# Shaping a minibinder against an archaeal acyl-CoA thioesterase

The surface this binder covers on its target, an archaeal acyl-CoA thioesterase, has two parts: an exposed β-strand edge and a neighbouring helical patch rich in aromatic side chains. The 93-residue minibinder pairs its first strand with that edge and lays its first helix across the patch.

Target sequence: MGSWHESRLRVRFEETDTMQVVYYGKFFVWMEVGRVNLMRDIGLPYGDWEKQGLAIPVVQAHADYRASAHFDEEILVKTRVSEVGNRSVKFENEVHRLPEGELLCTGHTVHALTGKGGLAVVFSEELRQRLISS

Starting binder: DDDDDDDPIMSVSIRRIPNDDDDLRFLLRQHKGGEVKRFEVEASDDDNEDIPEAEDVSEEDQEEIVRLVKTPFPSPFFSKRFKRLRLRVRKLQ

All structures and binding changes here are computed predictions, not experimental observations. Each design makes substitutions in the template, meaning the best binder so far, and is compared with it.

## Design 1: What does Glu64→Leu/Arg67→Glu/Pro72→Gly do?

Result: These helix substitutions give a predicted gain and form the new template.

Leu64 rests against target Tyr24, replacing a backbone hydrogen bond to target Tyr23. Glu67 gives up arginine's salt bridge with target Asp17, but stays against Tyr23 and hydrogen-bonds to the backbone of target Gly25, as binder Thr71 now does too. Gly72 largely withdraws from target Phe28 and Ala61, while binder Leu68 reaches Tyr24. The helix probably sits more snugly, though no single substitution can be credited.

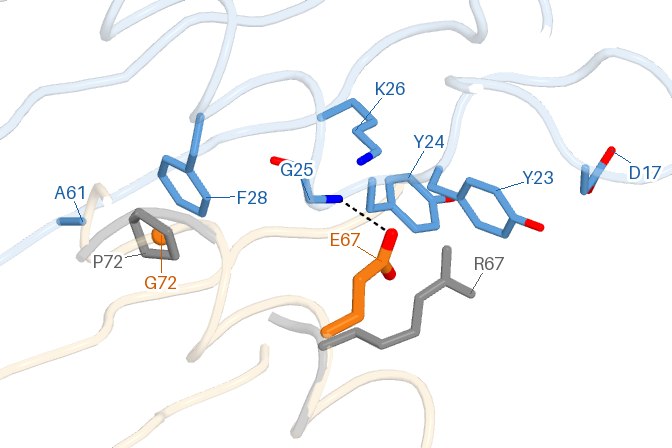
Arg67→Glu and Pro72→Gly near target Asp17, Tyr23, Gly25 and Phe28, with old side chains gray, new ones orange and target residues blue. Only one of the repeated predictions is pictured each time, with dashes for its possible hydrogen bonds; the text follows the consensus of the predictions, so the two can differ.

## Design 2: How does Val12→Leu/Glu67→Ile/Thr71→His fare?

Result: This combination is a poorer predicted binder.

On the strand, Leu12 keeps its backbone pairing but leans on target Tyr65 instead of Phe28. In the helix, Ile67 and His71 both lose the hydrogen bonds to target Gly25, and binder Leu64 and Leu68 leave target Tyr24. A new hydrogen bond from His71 to target Glu32 apparently cannot compensate.

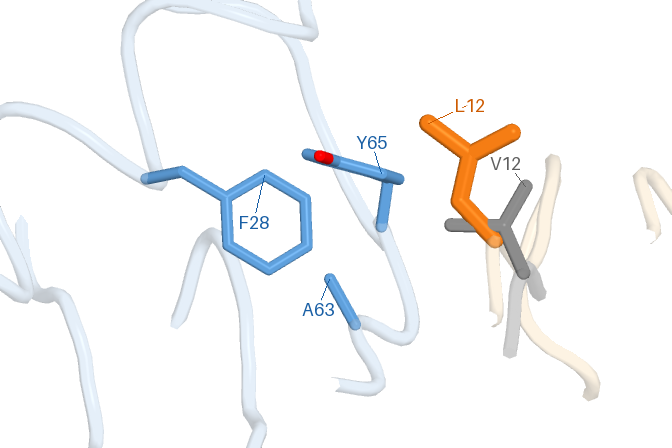
Val12→Leu beside target Phe28, Ala63 and Tyr65.

## Design 3: What follows from Pro8→Val/Met10→Leu/Ser75→Arg?

Result: Predicted binding is reduced.

In the loop before the strand, Val8 keeps proline's contact with target Asp64 but not with Arg66, and binder Asp6 loses its hydrogen bond to that arginine. Leu10 meets target Tyr24 and Tyr65 as methionine does. Loop position 75 makes no lasting contact with either side chain.

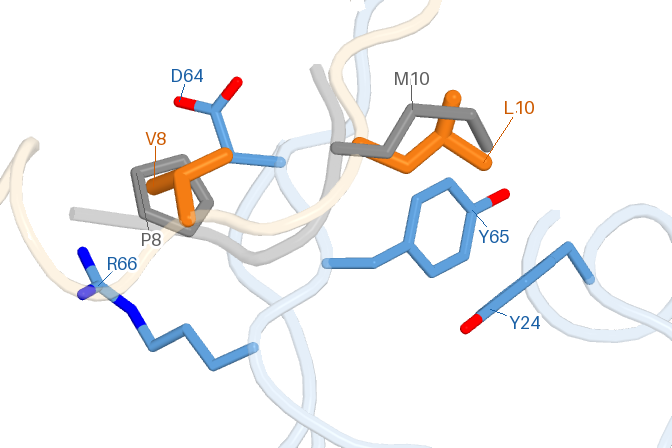
Met10→Leu and Pro8→Val with target Tyr24, Asp64, Tyr65 and Arg66.

## Design 4: What about Met10→Leu/Ser75→Arg alone?

Result: The pair also brings a predicted loss, so design 3's decline need not come from Val8.

Contacts at the substituted positions are unchanged and do not explain the outcome. Elsewhere, binder Leu68 leaves target Tyr24, and binder Glu67 trades its hydrogen bond to target Gly25 for a salt bridge with Lys26, suggesting a subtly displaced helix.

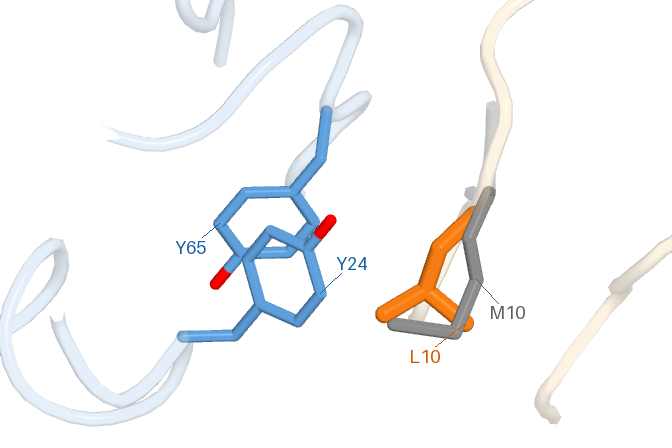
Met10→Leu next to target Tyr24 and Tyr65.

## Design 5: Where does Asp6→Arg/Met10→Trp lead?

Result: These substitutions are expected to reduce affinity.

Arg6 retains the backbone hydrogen bond to target Arg66, though it puts a positive charge near another. Trp10 still meets target Tyr24 and Tyr65. Its bulk may disturb the neighbours, since binder Ser11 loses its hydrogen bond to target Asp64 and binder Leu68 parts from Tyr24.

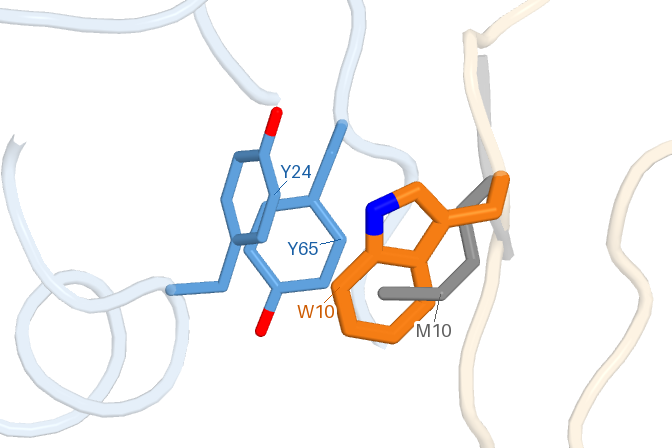
Met10→Trp alongside target Tyr24 and Tyr65.

## Design 6: How does Asp7→Glu/Phe77→Tyr affect binding?

Result: The model predicts a loss.

Both loop positions are peripheral. Residue 7 only grazes target Arg66 before and after, and Tyr77 brushes target Gly117 where phenylalanine has no stable partner. Yet the binder settles differently, and its Glu67 and Thr71 lose their hydrogen bonds to target Gly25. The local contacts do not explain that movement.

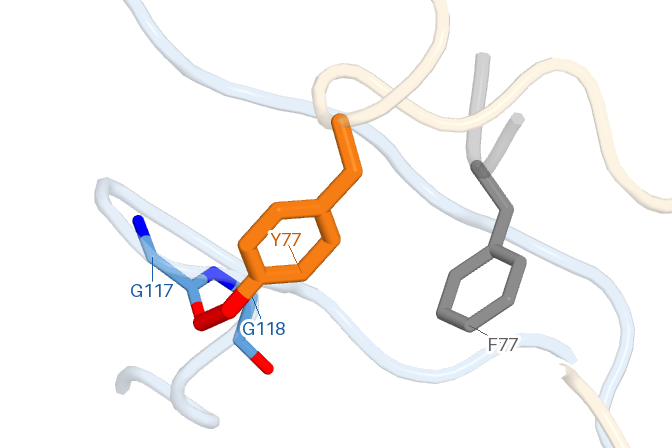
Phe77→Tyr near target Gly117 and Gly118, with the old binder overlaid on the new pose.

## Design 7: What comes of Ile14→Val/Arg16→Asn/Thr71→Ile?

Result: Predicted binding is reduced.

On the strand, Val14 and Asn16 stay paired with target Ala61 and Val59, and Asn16 adds a hydrogen bond to the backbone of target Val58. The helix is the likelier problem. Lacking a hydroxyl, Ile71 moves from target Gly25 and Val29 to Phe28, and both binder Leu64 and Leu68 lose target Tyr24.

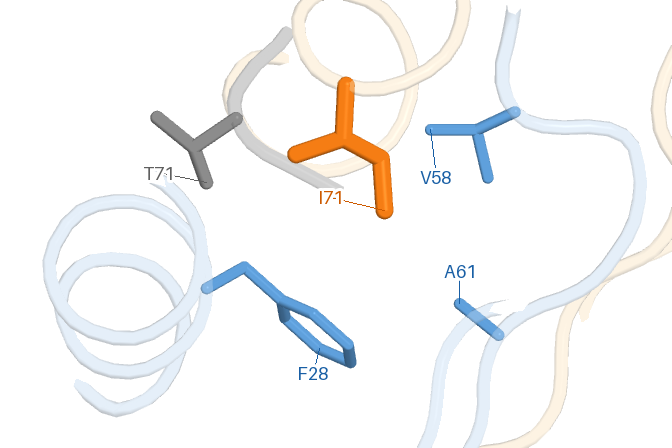
Thr71→Ile with target Phe28, Val58 and Ala61, the old binder overlaid on the new pose.

## Design 8: What is the effect of Ser11→Thr/Arg15→Ala?

Result: This pair of strand substitutions makes a poorer predicted binder.

Thr11 keeps a hydroxyl but loses serine's hydrogen bond to target Asp64, perhaps because branching restricts its orientation. Position 15 only skims target Val59 and Gln60 either way. Binder Glu67 also loses its hydrogen bond to target Gly25, so the cause may extend beyond the strand.

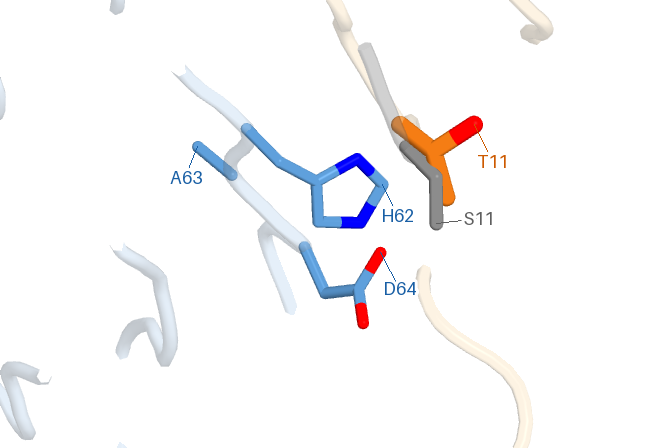
Ser11→Thr opposite target His62, Ala63 and Asp64.

## Design 9: How does Glu67→Arg/Phe73→Tyr/Ser75→Pro perform?

Result: Affinity is expected to fall.

Arg67 loses the hydrogen bond to target Gly25 and lies close to target Lys26, where like charges probably repel. At the helix end, Tyr73 contacts target Pro57 instead of Val58 and Val59. Pro75, like serine, finds no regular partner, and the binder as a whole repositions.

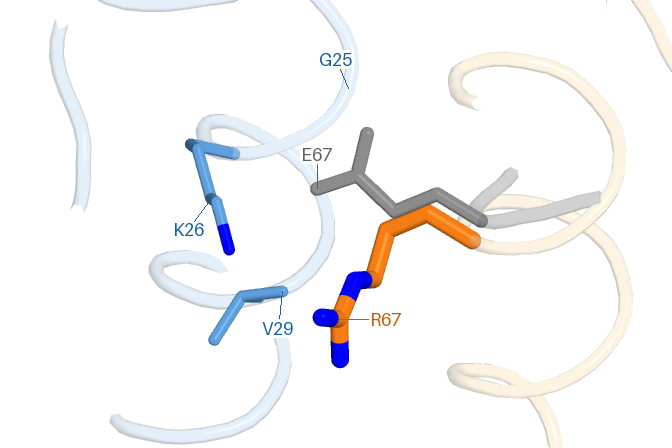
Glu67→Arg near target Gly25, Lys26 and Val29, with the old binder overlaid on the new pose.

## Design 10: What happens with Val12→Ser/Ser13→Met?

Result: The predicted loss is large.

The model cannot place this binder reliably, so its contacts are unknown. In the template, Val12 touches target Phe28 and pairs with target Ala63, while Ser13 hydrogen-bonds to target His62. Removing a nonpolar, strand-favoring valine from the middle of the pairing is a plausible cause, but methionine may contribute.

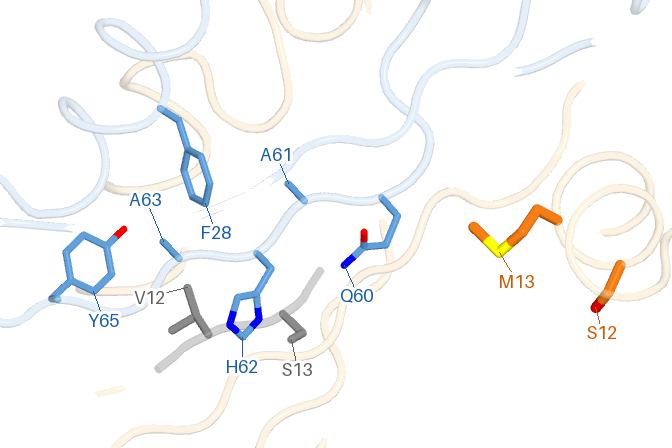
Val12→Ser and Ser13→Met overlaid on the template's pose, beside target Phe28, His62 and Ala63.

## Design 11: What does Met10→Phe/Ser13→Ala change?

Result: Predicted binding is essentially unchanged, and the template stays.

Phe10 preserves methionine's contacts with target Tyr24 and Tyr65, a reasonable setting for an aromatic ring. Ala13 gives up the hydrogen bond to target His62. That bond appears dispensable here, so its removal alone is unlikely to explain design 10.

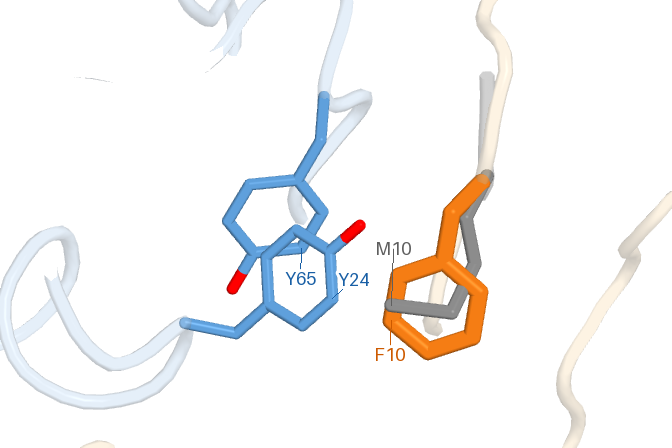
Met10→Phe beside target Tyr24 and Tyr65.

## Design 12: Where does Ile14→Thr/Leu68→Phe/Phe73→Tyr leave the binder?

Result: It is a much poorer predicted binder.

No dependable binding arrangement emerges. In the template, Ile14 pairs with target Ala61, Leu68 nestles against target Tyr24 and Phe28, and Phe73 covers target Val58 and Val59. Added polarity at 14 and 73, or added bulk at 68, could each upset this nonpolar region.

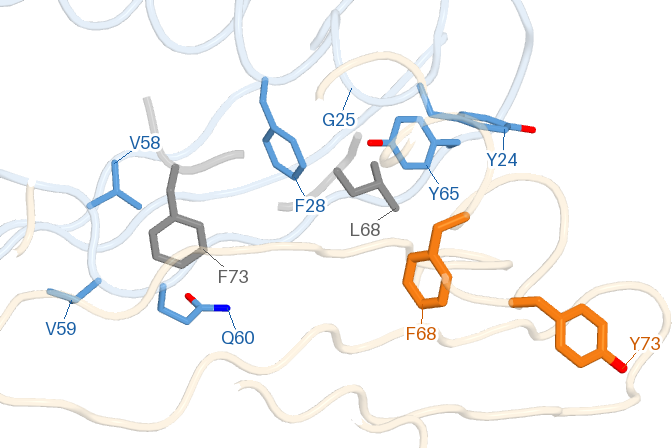
Phe73→Tyr and Leu68→Phe overlaid on the template's pose, with target Tyr24, Phe28, Val58 and Val59.

## Design 13: What does Leu68→Gln/Pro74→Ser bring?

Result: Predicted binding stays about level, and the substitutions are not carried forward.

Gln68 exchanges leucine's contacts with target Tyr24 and Phe28 for a hydrogen bond to target Tyr65, which may offset them. Just past the helix, Ser74 retains little of proline's contact with target Glu32.

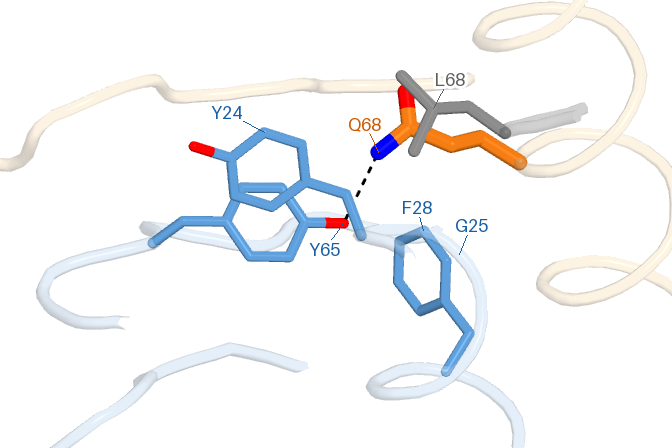
Leu68→Gln among target Tyr24, Phe28 and Tyr65.

## Design 14: How does Met10→Phe/Thr71→Leu/Gly72→Leu turn out?

Result: The outcome is a predicted loss.

Phe10 keeps the same contacts and is tolerated in design 11, which points toward the helix. Leu71 stays against target Gly25 and Val29 but cannot make threonine's hydrogen bond. Leu72 reaches target Phe28 and Ala61, possibly wedging the helix outward, as binder Leu64 and Glu67 lose target Tyr24 and Gly25, respectively.

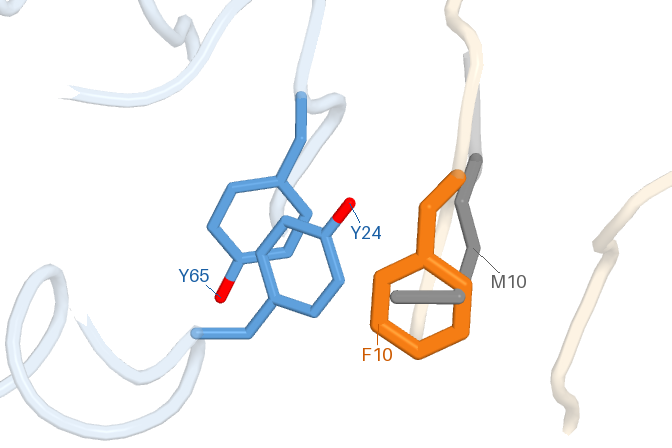
Met10→Phe with target Tyr24 and Tyr65.

## Design 15: What results from Leu68→Arg/Gly72→Ser/Pro74→Asp?

Result: The trio is expected to reduce affinity.

Arg68 keeps target Phe28 but loses Tyr24, and Ser72 now touches Phe28 too. Asp74 drops proline's contact with target Glu32, a fellow acid. Binder Leu64 also leaves Tyr24, and binder Glu67 swaps target Gly25's hydrogen bond for a salt bridge with Lys26, again suggesting a disturbed helix.

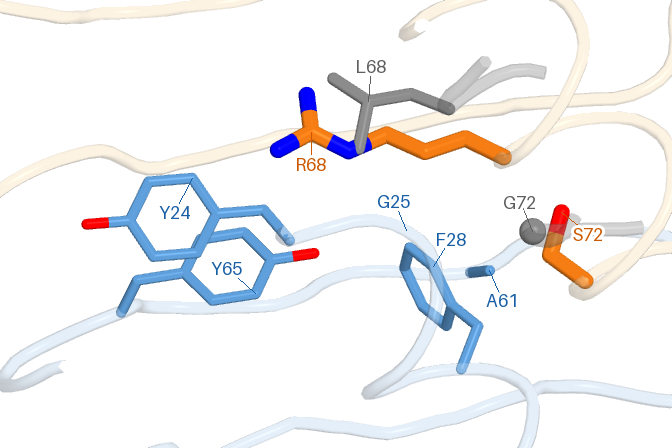
Leu68→Arg and Gly72→Ser near target Tyr24, Phe28 and Ala61.

## Design 16: What is the effect of Thr71→Glu/Pro74→Phe?

Result: Predicted binding is improved, and this design becomes the template.

Glu71 loses threonine's hydrogen bond but still lies against target Gly25 and Val29, and it adds a salt bridge with target Lys26. Binder Glu67 keeps its own bond to Gly25. Phe74 has no lasting partner in place of proline's contact with target Glu32, although binder Phe73 now reaches target Ala61. The salt bridge is an attractive explanation, but replacing proline may also help.

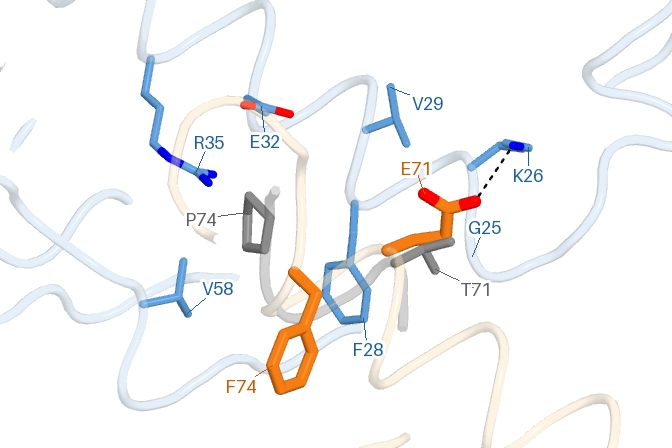
Thr71→Glu and Pro74→Phe with target Gly25, Lys26, Val29 and Glu32.

## Design 17: How does Ile14→Gly/Arg15→Met/Lys80→Ser fare?

Result: Predicted binding is sharply reduced.

Gly14 still pairs with target Ala61, but glycine is flexible and may loosen the strand. Met15 loses arginine's contact with target Gln60, and loop residue Ser80 loses lysine's faint contact with target Glu50. The binder sits differently, with its Glu67 pulled from target Tyr23 and Gly25.

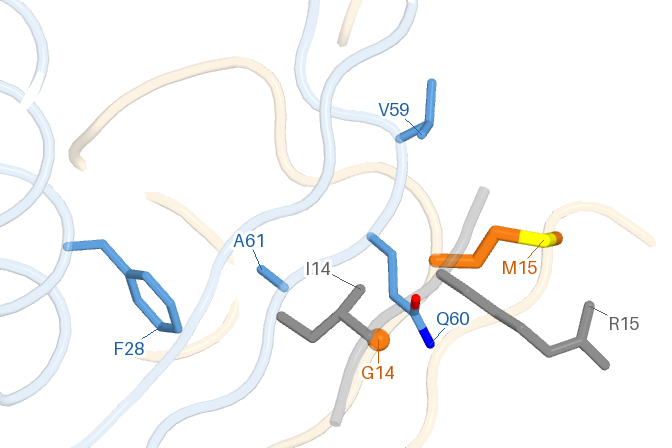
Ile14→Gly and Arg15→Met beside target Phe28, Val59, Gln60 and Ala61.

## The final binder

The best is design 16, a far better predicted binder than the start, with a confidently modelled interface. It carries Glu64→Leu/Arg67→Glu/Thr71→Glu/Pro72→Gly/Pro74→Phe.

Final binder: DDDDDDDPIMSVSIRRIPNDDDDLRFLLRQHKGGEVKRFEVEASDDDNEDIPEAEDVSEEDQELIVELVKEGFFSPFFSKRFKRLRLRVRKLQ

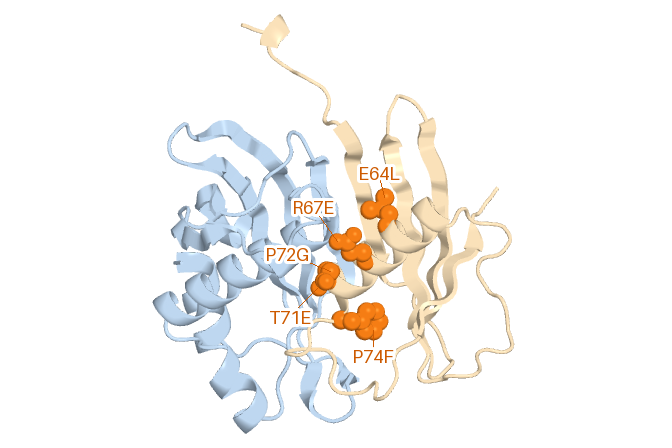
The final complex, with the target pale blue, the binder pale orange and side chains that differ from the start as orange spheres.

## What this target wants

The predictions favor an intact strand, with binder residues 9 to 16 paired along target Val59 to Tyr65. That means keeping nonpolar, branched Val12 and Ile14, and Ser11 facing target Asp64. Methionine or phenylalanine suits position 10, beside target Tyr24 and Tyr65, and alanine appears acceptable at 13.

On the helix, they favor Leu64 and Leu68 against target Tyr24, although glutamine seems tolerable at 68. They also favor Gly72, and Phe73 over target Val58 to Ala61. The acids appear to have separate roles: Glu67 holds the backbone of target Gly25 while Glu71 pairs with target Lys26.

Because the substitutions come in groups, the warnings are inferences. The predictions disfavor polar residues or glycine at binder positions 12 and 14, positive charge at 67 or 68, purely nonpolar side chains at 71, bulk at 72 and tyrosine at 73. They also argue against new contacts that come at the cost of the helix's seat on target Tyr24 and Gly25.